# Side chains at the interface of a minibinder and a bacteriophage protein

The target is a bacteriophage protein from Pseudomonadota.

Target sequence: MSIEFEIADHRYRAEKLDAFKQLHVSRKIAPIVPKLLPMFIKFAGNADSLKDDLAGMAEAFEPLAQALAEMPDADCEYVFNACLGVVMRNQQGNWASIWSQSAKSLMFDDIDLGQMTQITVKVIWDSLGAFIRGILASPPGSQAAALNG

Starting binder sequence: SNNLSEEEKRERRVDLFMEFVFPVPFLVYLRQKKPTKSIEDYMKIFDEFLDKYEKELKEAGLDKEDLKKKFKEEVEEVFANQ

Here is the predicted structure of the unmutated complex.
């Protein structure tokens, strides 16, 4: 359903992207994912360091942030807008959106680029994990055509 | 960390890989292979995918057979829900 996580002493909640956004996000990030896979494998191998999750996550996210910044501007904007748009932050017991769709900007000025990227990565991986399972279950032609599209 | 057995650490690494690392890269690889809708074909393709990263997986302490077992369970669950 939704996921909750913590970054820099703030609690976040993220919904899954809808299927159409999952399709478009997956298409836009697909070219950069093979470049990052060895680093995410290394991150997974450092499970013991995950009781201090910040250090391990920082190593994994720096190359991803770099790769996202190298994307065409429109693709990068789409990915951040789609992903940040499903995220809320806990503000003293109340959940508030972190992204303004109309202003195309963050609602909180204490969220820096690194945190914004970490949030986006968690949304991507959570949503696309479910998307992959859906592709495995469906006829190869229908999902392959959509992803090639 | 110090509270986790070696087996629990191994399971945690497998879970992280399956949840966060493999899905998108495997999708890209899968599209190139034109799979049939069979568990055997998906397992063969997954095995080939893991071979591409054998060095990285060994260095990370990720056992290929553990990953294949977990993937098979997921694929079998998906096919059972069709």
């Amino acid at each position: 359903m939704s996921i909750e996580f913590e970054i820099a002493d703030h609690r976040y909640r993220a919904e899954k992207l809808d299927a159409f956004k999952q399709l478009h996000v997956s298409r836009k990030i697909a070219p950069i994912v093979p470049k990052l896979l060895p680093m995410f494998i290394k991150f997974a191998g450092n499970a013991d360091s995950l009781k201090d999750d910040l250090a391990g996550m920082a190593e994994a996210f720096e190359p991803l942030a770099q790769a996202l910044a190298e994307m065409p501007d429109a693709d990068c904007e789409y990915v951040f807008n789609a992903c940040l748009g499903v995220v809320m932050r806990n503000q003293q017991g109340n959940w508030a959106s972190i992204w303004s769709q109309s202003a195309k900007s963050l609602m909180f000025d204490d969220i820096d680029l690194g945190q914004m990227t970490q949030i986006t990565v968690k949304v991507i991986w959570d949503s696309l994990g479910a998307f992959i399972r859906g592709i495995l279950a469906s006829p190869p032609g229908s999902q392959a055509a959509a992803l090639n599209g | 960390s110090n509270n986790l057995s070696e087996e629990e650490k191994r399971e945690r690494r497998v879970d992280l890989f399956m949840e966060f690392v493999f899905p998108v890269p495997f999708l890209v690889y899968l599209r190139q292979k034109k799979p049939t809708k069979s568990i055997e074909d998906y397992m063969k393709i997954f095995d080939e995918f893991l071979d591409k990263y054998e060095k990285e997986l060994k260095e990370a302490g990720l056992d290929k057979e553990d990953l294949k077992k977990k993937f098979k369970e997921e694929v079998e669950e998906v096919f059972a829900n069709q």

All structures and changes in binding described here come from computation, not from experiment.

## The patch around target L136

What does F79R do in binder helix 4, where the phenylalanine only grazes target L136? Computed binding goes up sharply, and this variant becomes the baseline, the design on which further substitutions are made. R79 hydrogen-bonds to the backbone of target L136 and S138 and rests against A137. Arginine probably suits this helix end because it can donate hydrogen bonds to exposed carbonyls, which a phenyl ring cannot.

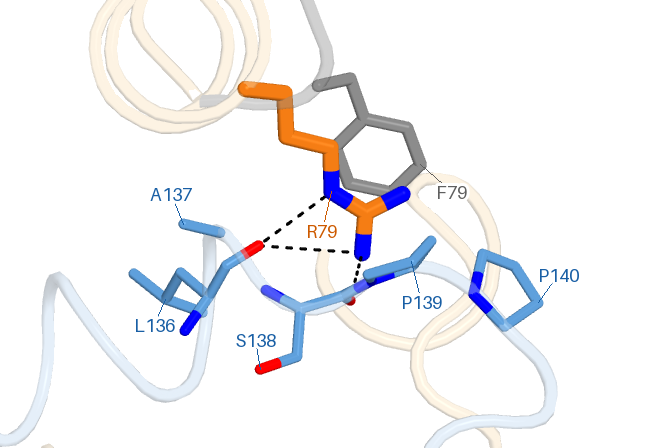
F79R beside target L136, A137 and S138, with the old side chain gray, the new one orange and target residues blue. Only one of the repeated predictions is pictured each time, with dashes for its possible hydrogen bonds; the discussion ignores those that don't recur across predictions.

What if F26E and Y42E are made together, when F26 lies against target I132, and Y42 contacts target L136 and hydrogen-bonds to the I135 backbone? The pair comes out far behind in the prediction and is dropped. No reliable bound arrangement emerges. Placing carboxylates against hydrophobic side chains is probably costly, though the trial cannot divide the blame.

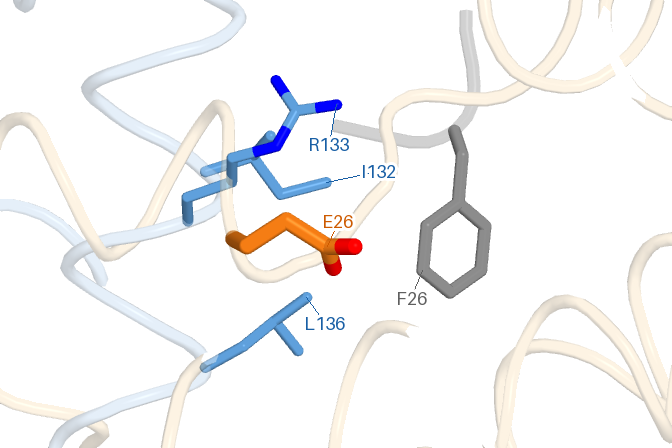
F26E overlaid on the earlier design's pose, near target I132, R133 and L136.

How does Y42L fare alone, replacing the same helix 3 tyrosine at target I135 and L136? It is predicted to weaken binding, so Y42 stays. Leucine still meets L136 but loses the hydrogen bond to I135, suggesting that the tyrosine hydroxyl adds something beyond hydrophobic contact.

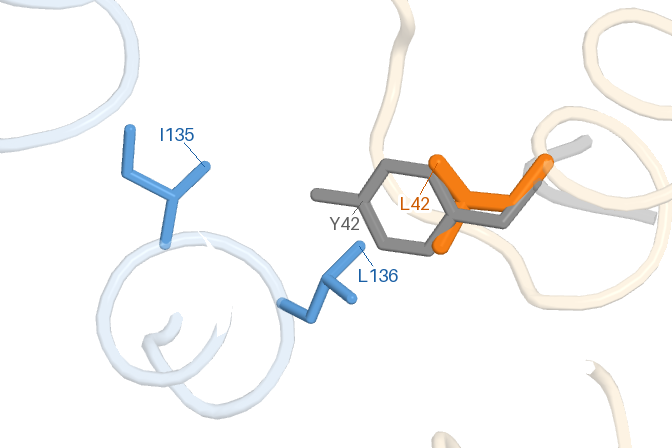
Y42L beside target I135 and L136.

## Binder helices 1 and 2 and the loop between them

What happens with V24F, at a loop valine that sits against target W125 and L128? The variant is predicted to bind more weakly and is set aside. The ring keeps those partners and also reaches target S26, I29 and V33. Its bulk may shift the neighboring binder residues, since F22 loses touch with target I132. A wider reach need not mean a better fit.

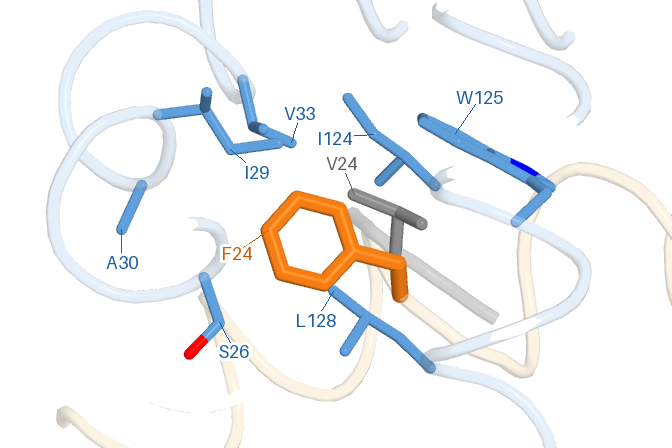
V24F among target S26, I29, V33, W125 and L128.

What about F20M in helix 1, where the ring contacts target D53, L54 and M57 and the backbone hydrogen-bonds to target W125? This substitution is expected to enhance affinity and joins the baseline. M20 keeps the backbone bond and settles against target F40 and F43. A slimmer hydrophobic side chain seems to fit more comfortably beside these aromatic rings.

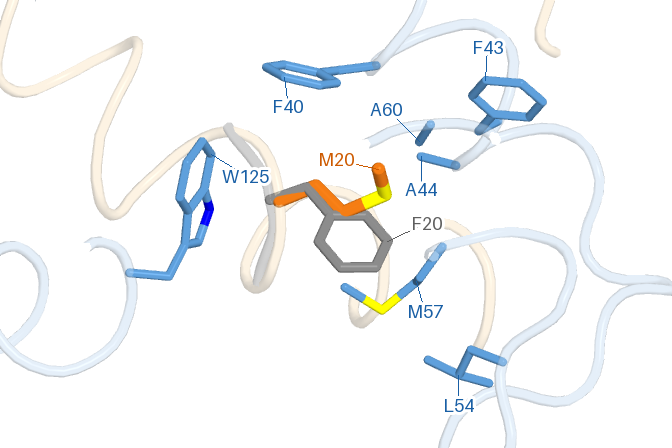
F20M among target F40, F43, L54, M57 and W125.

How do F17L and L27P act together, given that F17 brushes target I41 and A44, while L27 nestles against target L128, F131 and I132? Computed binding goes down steeply, and neither is kept. The complex cannot be modelled with confidence. Proline may distort helix 2 and remove a well-placed leucine, but its effect is not separated from that of F17L.

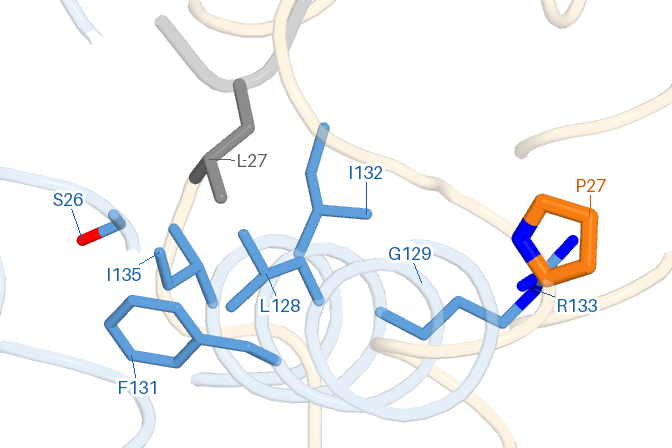
L27P overlaid on the earlier design's pose, near target L128, F131 and I132.

What does M20I do to the methionine's fit against target F40 and F43? Predicted binding is about the same, and the baseline keeps M20. Isoleucine meets the same rings and preserves the backbone bond to target W125, so the site appears to accept either aliphatic shape.

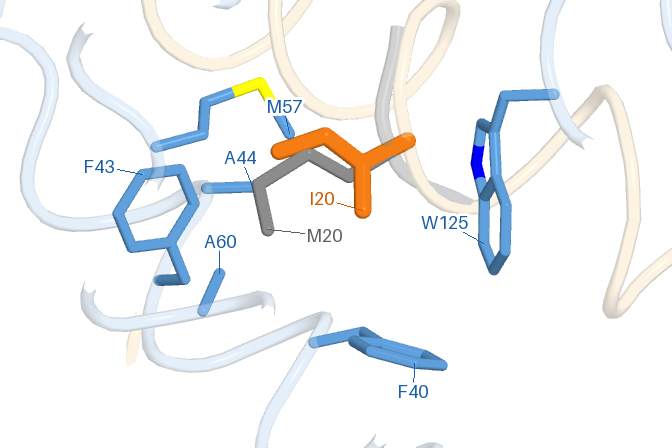
M20I beside target F40, F43 and W125.

What follows from L16A, which shortens a helix 1 side chain touching target A44 and A47? Computed binding is essentially unchanged, and L16 stays. Alanine still touches A44, which suggests that the leucine's extra reach to A47 contributes little.

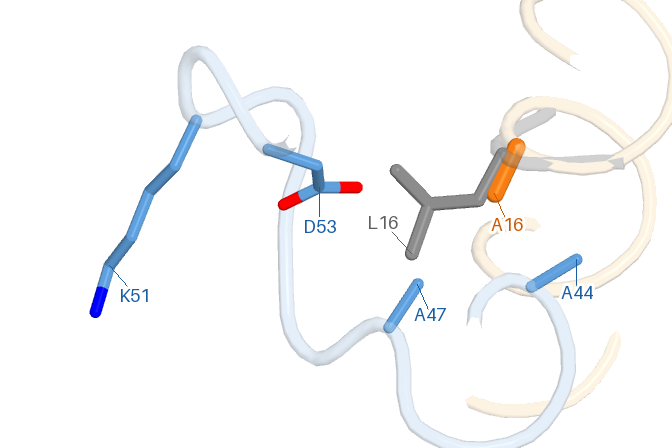
L16A beside target A44 and A47.

What if K9Y, at a lysine with no lasting target contact, accompanies M20F, at the methionine beside target F40 and F43? The combination comes out behind in the prediction and is not adopted. Y9 reaches target A47 and D48, while F20 touches target F40 and M57 but not F43. The result agrees with the earlier preference for methionine over phenylalanine, although the tyrosine's own effect is unknown.

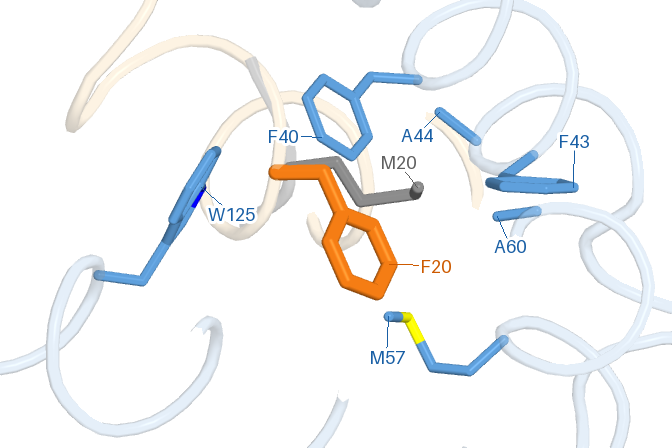
M20F among target F40, F43, M57 and W125.

And what if M20V, at that same site, is paired with R31L, at a helix 2 arginine lying close to target R27? Together they are predicted to strengthen binding, and both enter the baseline. V20 retains the contacts with target F40 and F43 and the backbone bond to W125, while L31 leans on target F131. Trading repulsion between positive charges for a hydrophobic contact plausibly helps, but neither substitution is tested alone.

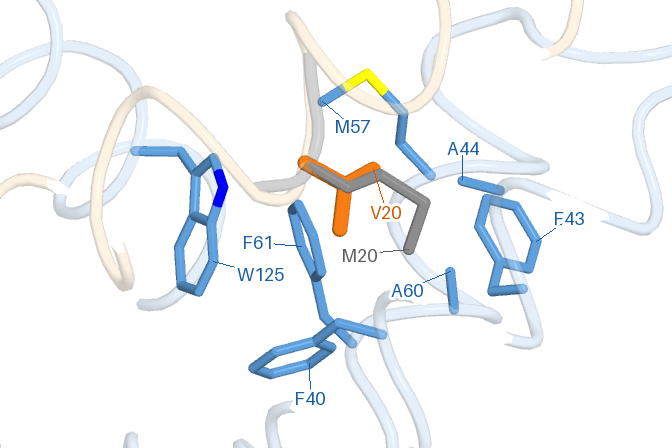
M20V among target F40, F43 and W125.

## The end of binder helix 1 and its surroundings

What is the effect of E19S, at a glutamate that only skims target M57 and W125? It is expected to reduce affinity greatly, so E19 remains. Serine still brushes W125, while binder R13 loses target A47 and binder V21 loses target I41. These modest changes do not explain so large an effect.

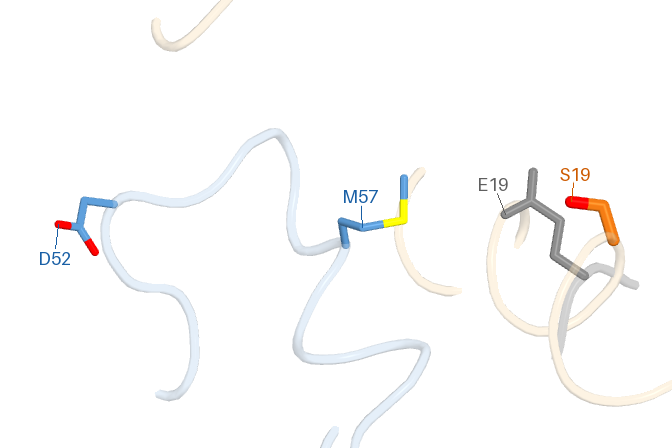
E19S near target D52 and M57.

How does F22E play out, where the ring lies across target I132, R133 and L136? The variant falls far behind in the prediction and is discarded. It has no dependable placement on the target. Although glutamate could in principle pair with R133, the site probably needs a nonpolar group to cover I132 and L136.

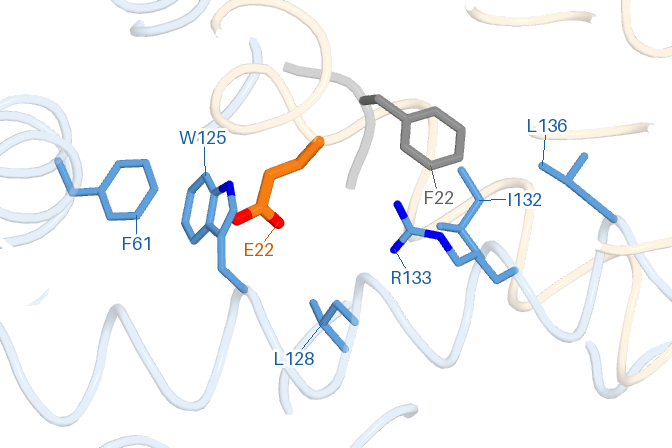
F22E overlaid on the earlier design's pose, near target I132, R133 and L136.

What comes of combining E19F, at the glutamate near target M57 and W125, with R79M, at the arginine bonded to the backbone of target L136 and S138? The pair is predicted to weaken binding severely, leaving the baseline unchanged. No convincing complex is obtained. Methionine cannot supply the arginine's hydrogen bonds, but position 19 is also sensitive to replacement, so either or both could be responsible.

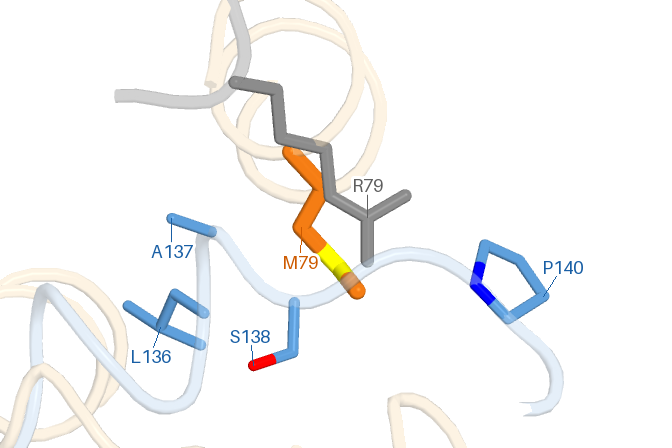
R79M overlaid on the earlier design's pose, near target L136, A137 and S138.

What about L16M with F22W, when L16 now touches target F43, A44 and A47, and F22 covers target I132, R133 and L136? Computed binding goes down, and both are left out. M16 gives up F43 and reaches target D53 and M57, W22 loses R133, and binder V20 parts from target F40 and F43. The new side chains may together nudge helix 1 out of position.

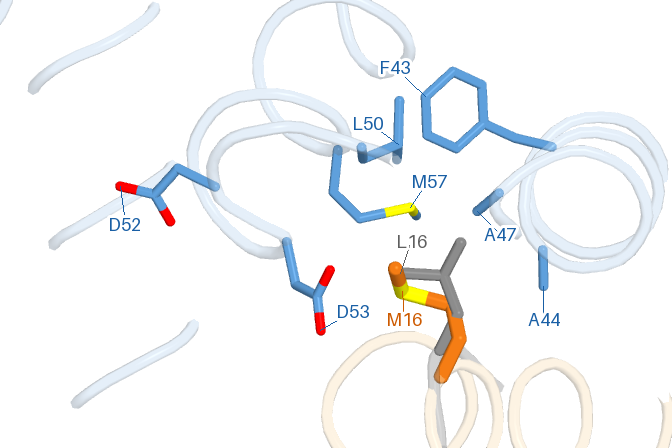
L16M among target F43, A44, A47, D53 and M57.

## The surface around target L37, I41 and W125

What happens when F49Y adds a hydroxyl to a helix 3 ring resting on target L37? This variant is predicted to bind far more weakly, so F49 is retained. Y49 has no persistent contact with the target. The likely difficulty is fitting a polar group into nonpolar surroundings without a hydrogen-bond partner.

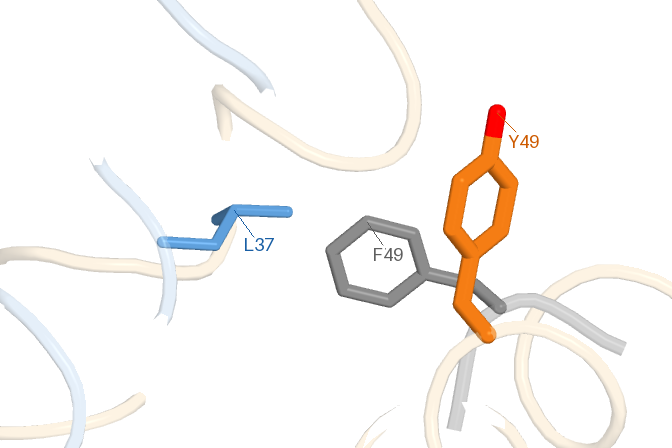
F49Y beside target L37.

How do L31I and A60L fare together, with L31 against target F131 and A60 against target I41? They come out far behind in the prediction and are not carried forward. L60 still meets I41, but I31 no longer holds a target contact, and binder K9 and R13 lose theirs too. Altered branching at 31, added bulk at 60, or both may disturb how the binder sits.

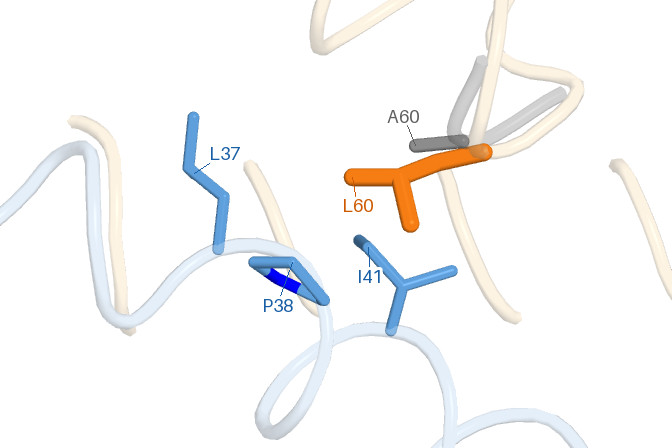
A60L near target L37, P38 and I41, with the old binder overlaid on the new pose.

What does V21S do to a helix 1 valine tucked among target L37, F40 and I41? Computed binding drops sharply, and the valine stays. Serine touches F40 and hydrogen-bonds to its backbone, but loses L37 and I41. The new bond apparently cannot repay the lost hydrophobic packing.

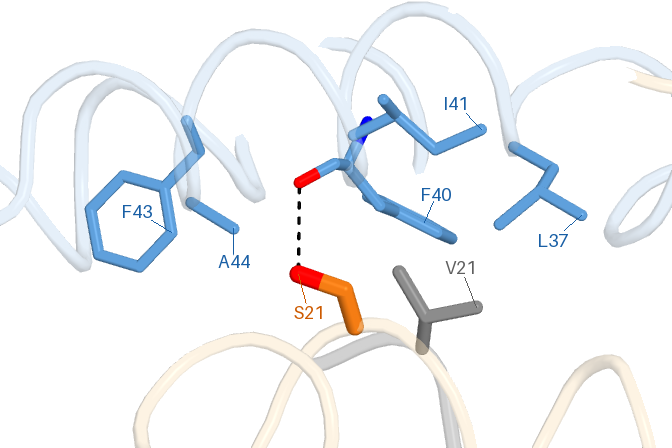
V21S among target L37, F40 and I41.

What about P23L, at the loop proline lying against target W125? It is expected to reduce affinity substantially and is not kept. Leucine contacts target G129 instead, and helix 1 loses contacts with target F43, A47 and D48. Proline's restricted backbone may hold the turn in a shape that positions the neighboring helices.

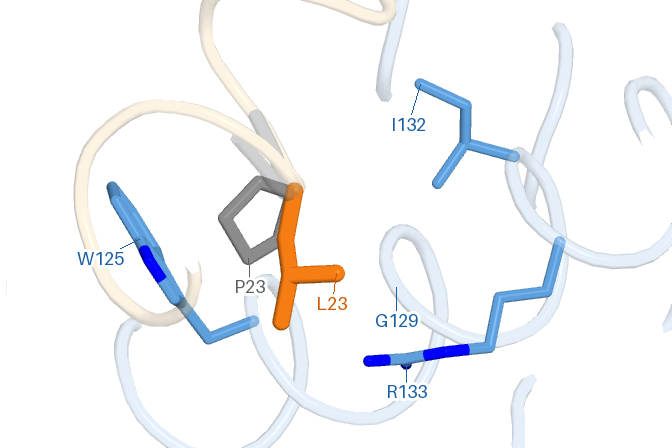
P23L near target W125, G129, I132 and R133.

What results from P25W at the start of helix 2, where proline fits against target V33, L37 and F40? The variant is predicted to bind much more weakly, so the baseline stands. Its position on the target is uncertain. Tryptophan is probably too large for this space, and it also removes the proline's constraint on the backbone.

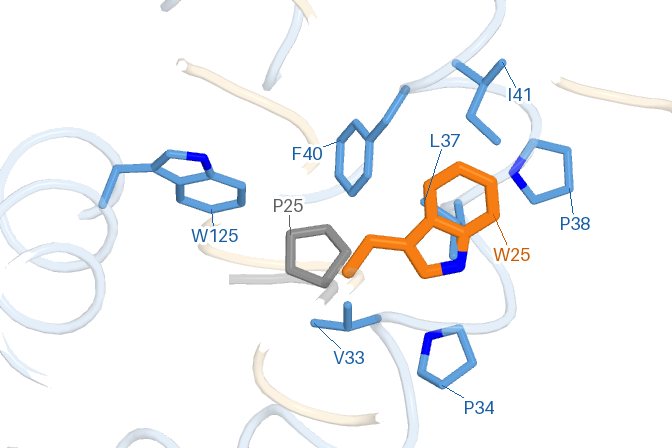
P25W overlaid on the earlier design's pose, near target V33, L37 and F40.

## The interface as a whole

Which design leads overall? The variant carrying F20V, R31L and F79R relative to the starting binder does, and it is predicted to bind far more tightly than that binder, in a confidently modelled complex.

Final binder sequence: SNNLSEEEKRERRVDLFMEVVFPVPFLVYLLQKKPTKSIEDYMKIFDEFLDKYEKELKEAGLDKEDLKKKFKEEVEEVRANQ

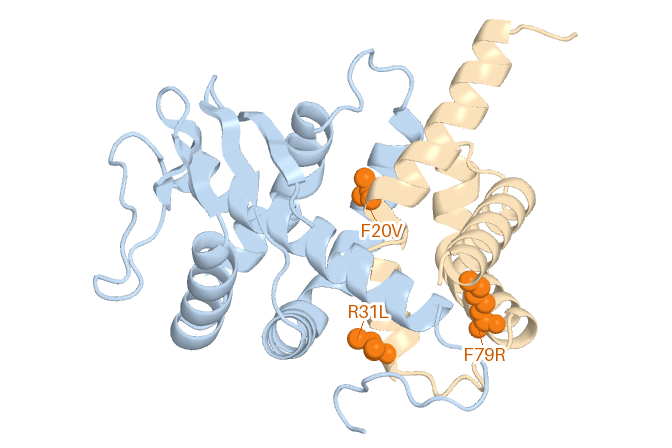
The final complex, with the target pale blue, the binder pale orange and the side chains that differ from the start as orange spheres.

What does this target want from a binder? The predictions favor a closely fitted hydrophobic stretch from binder position 20 to 31. Position 20 suits an aliphatic side chain against target F40 and F43. Binder V21, P25 and F49 cover target L37, while P23 and V24 lay the loop against target W125. Binder F22, F26 and L27 gather around target I132, with L31 on neighboring F131, although the evidence for positions 26, 27 and 31 comes only from paired substitutions.

At the rim, the predictions favor hydrogen-bond donors that reach the target backbone, with Y42 at target I135 and R79 at target L136 and S138. They also favor keeping binder E19, for reasons its contacts leave unclear, whereas position 16 tolerates alanine. They disfavor polar or charged groups on the hydrophobic patches, aromatic rings at 20 and 24, and bulky replacements for the prolines at 23 and 25.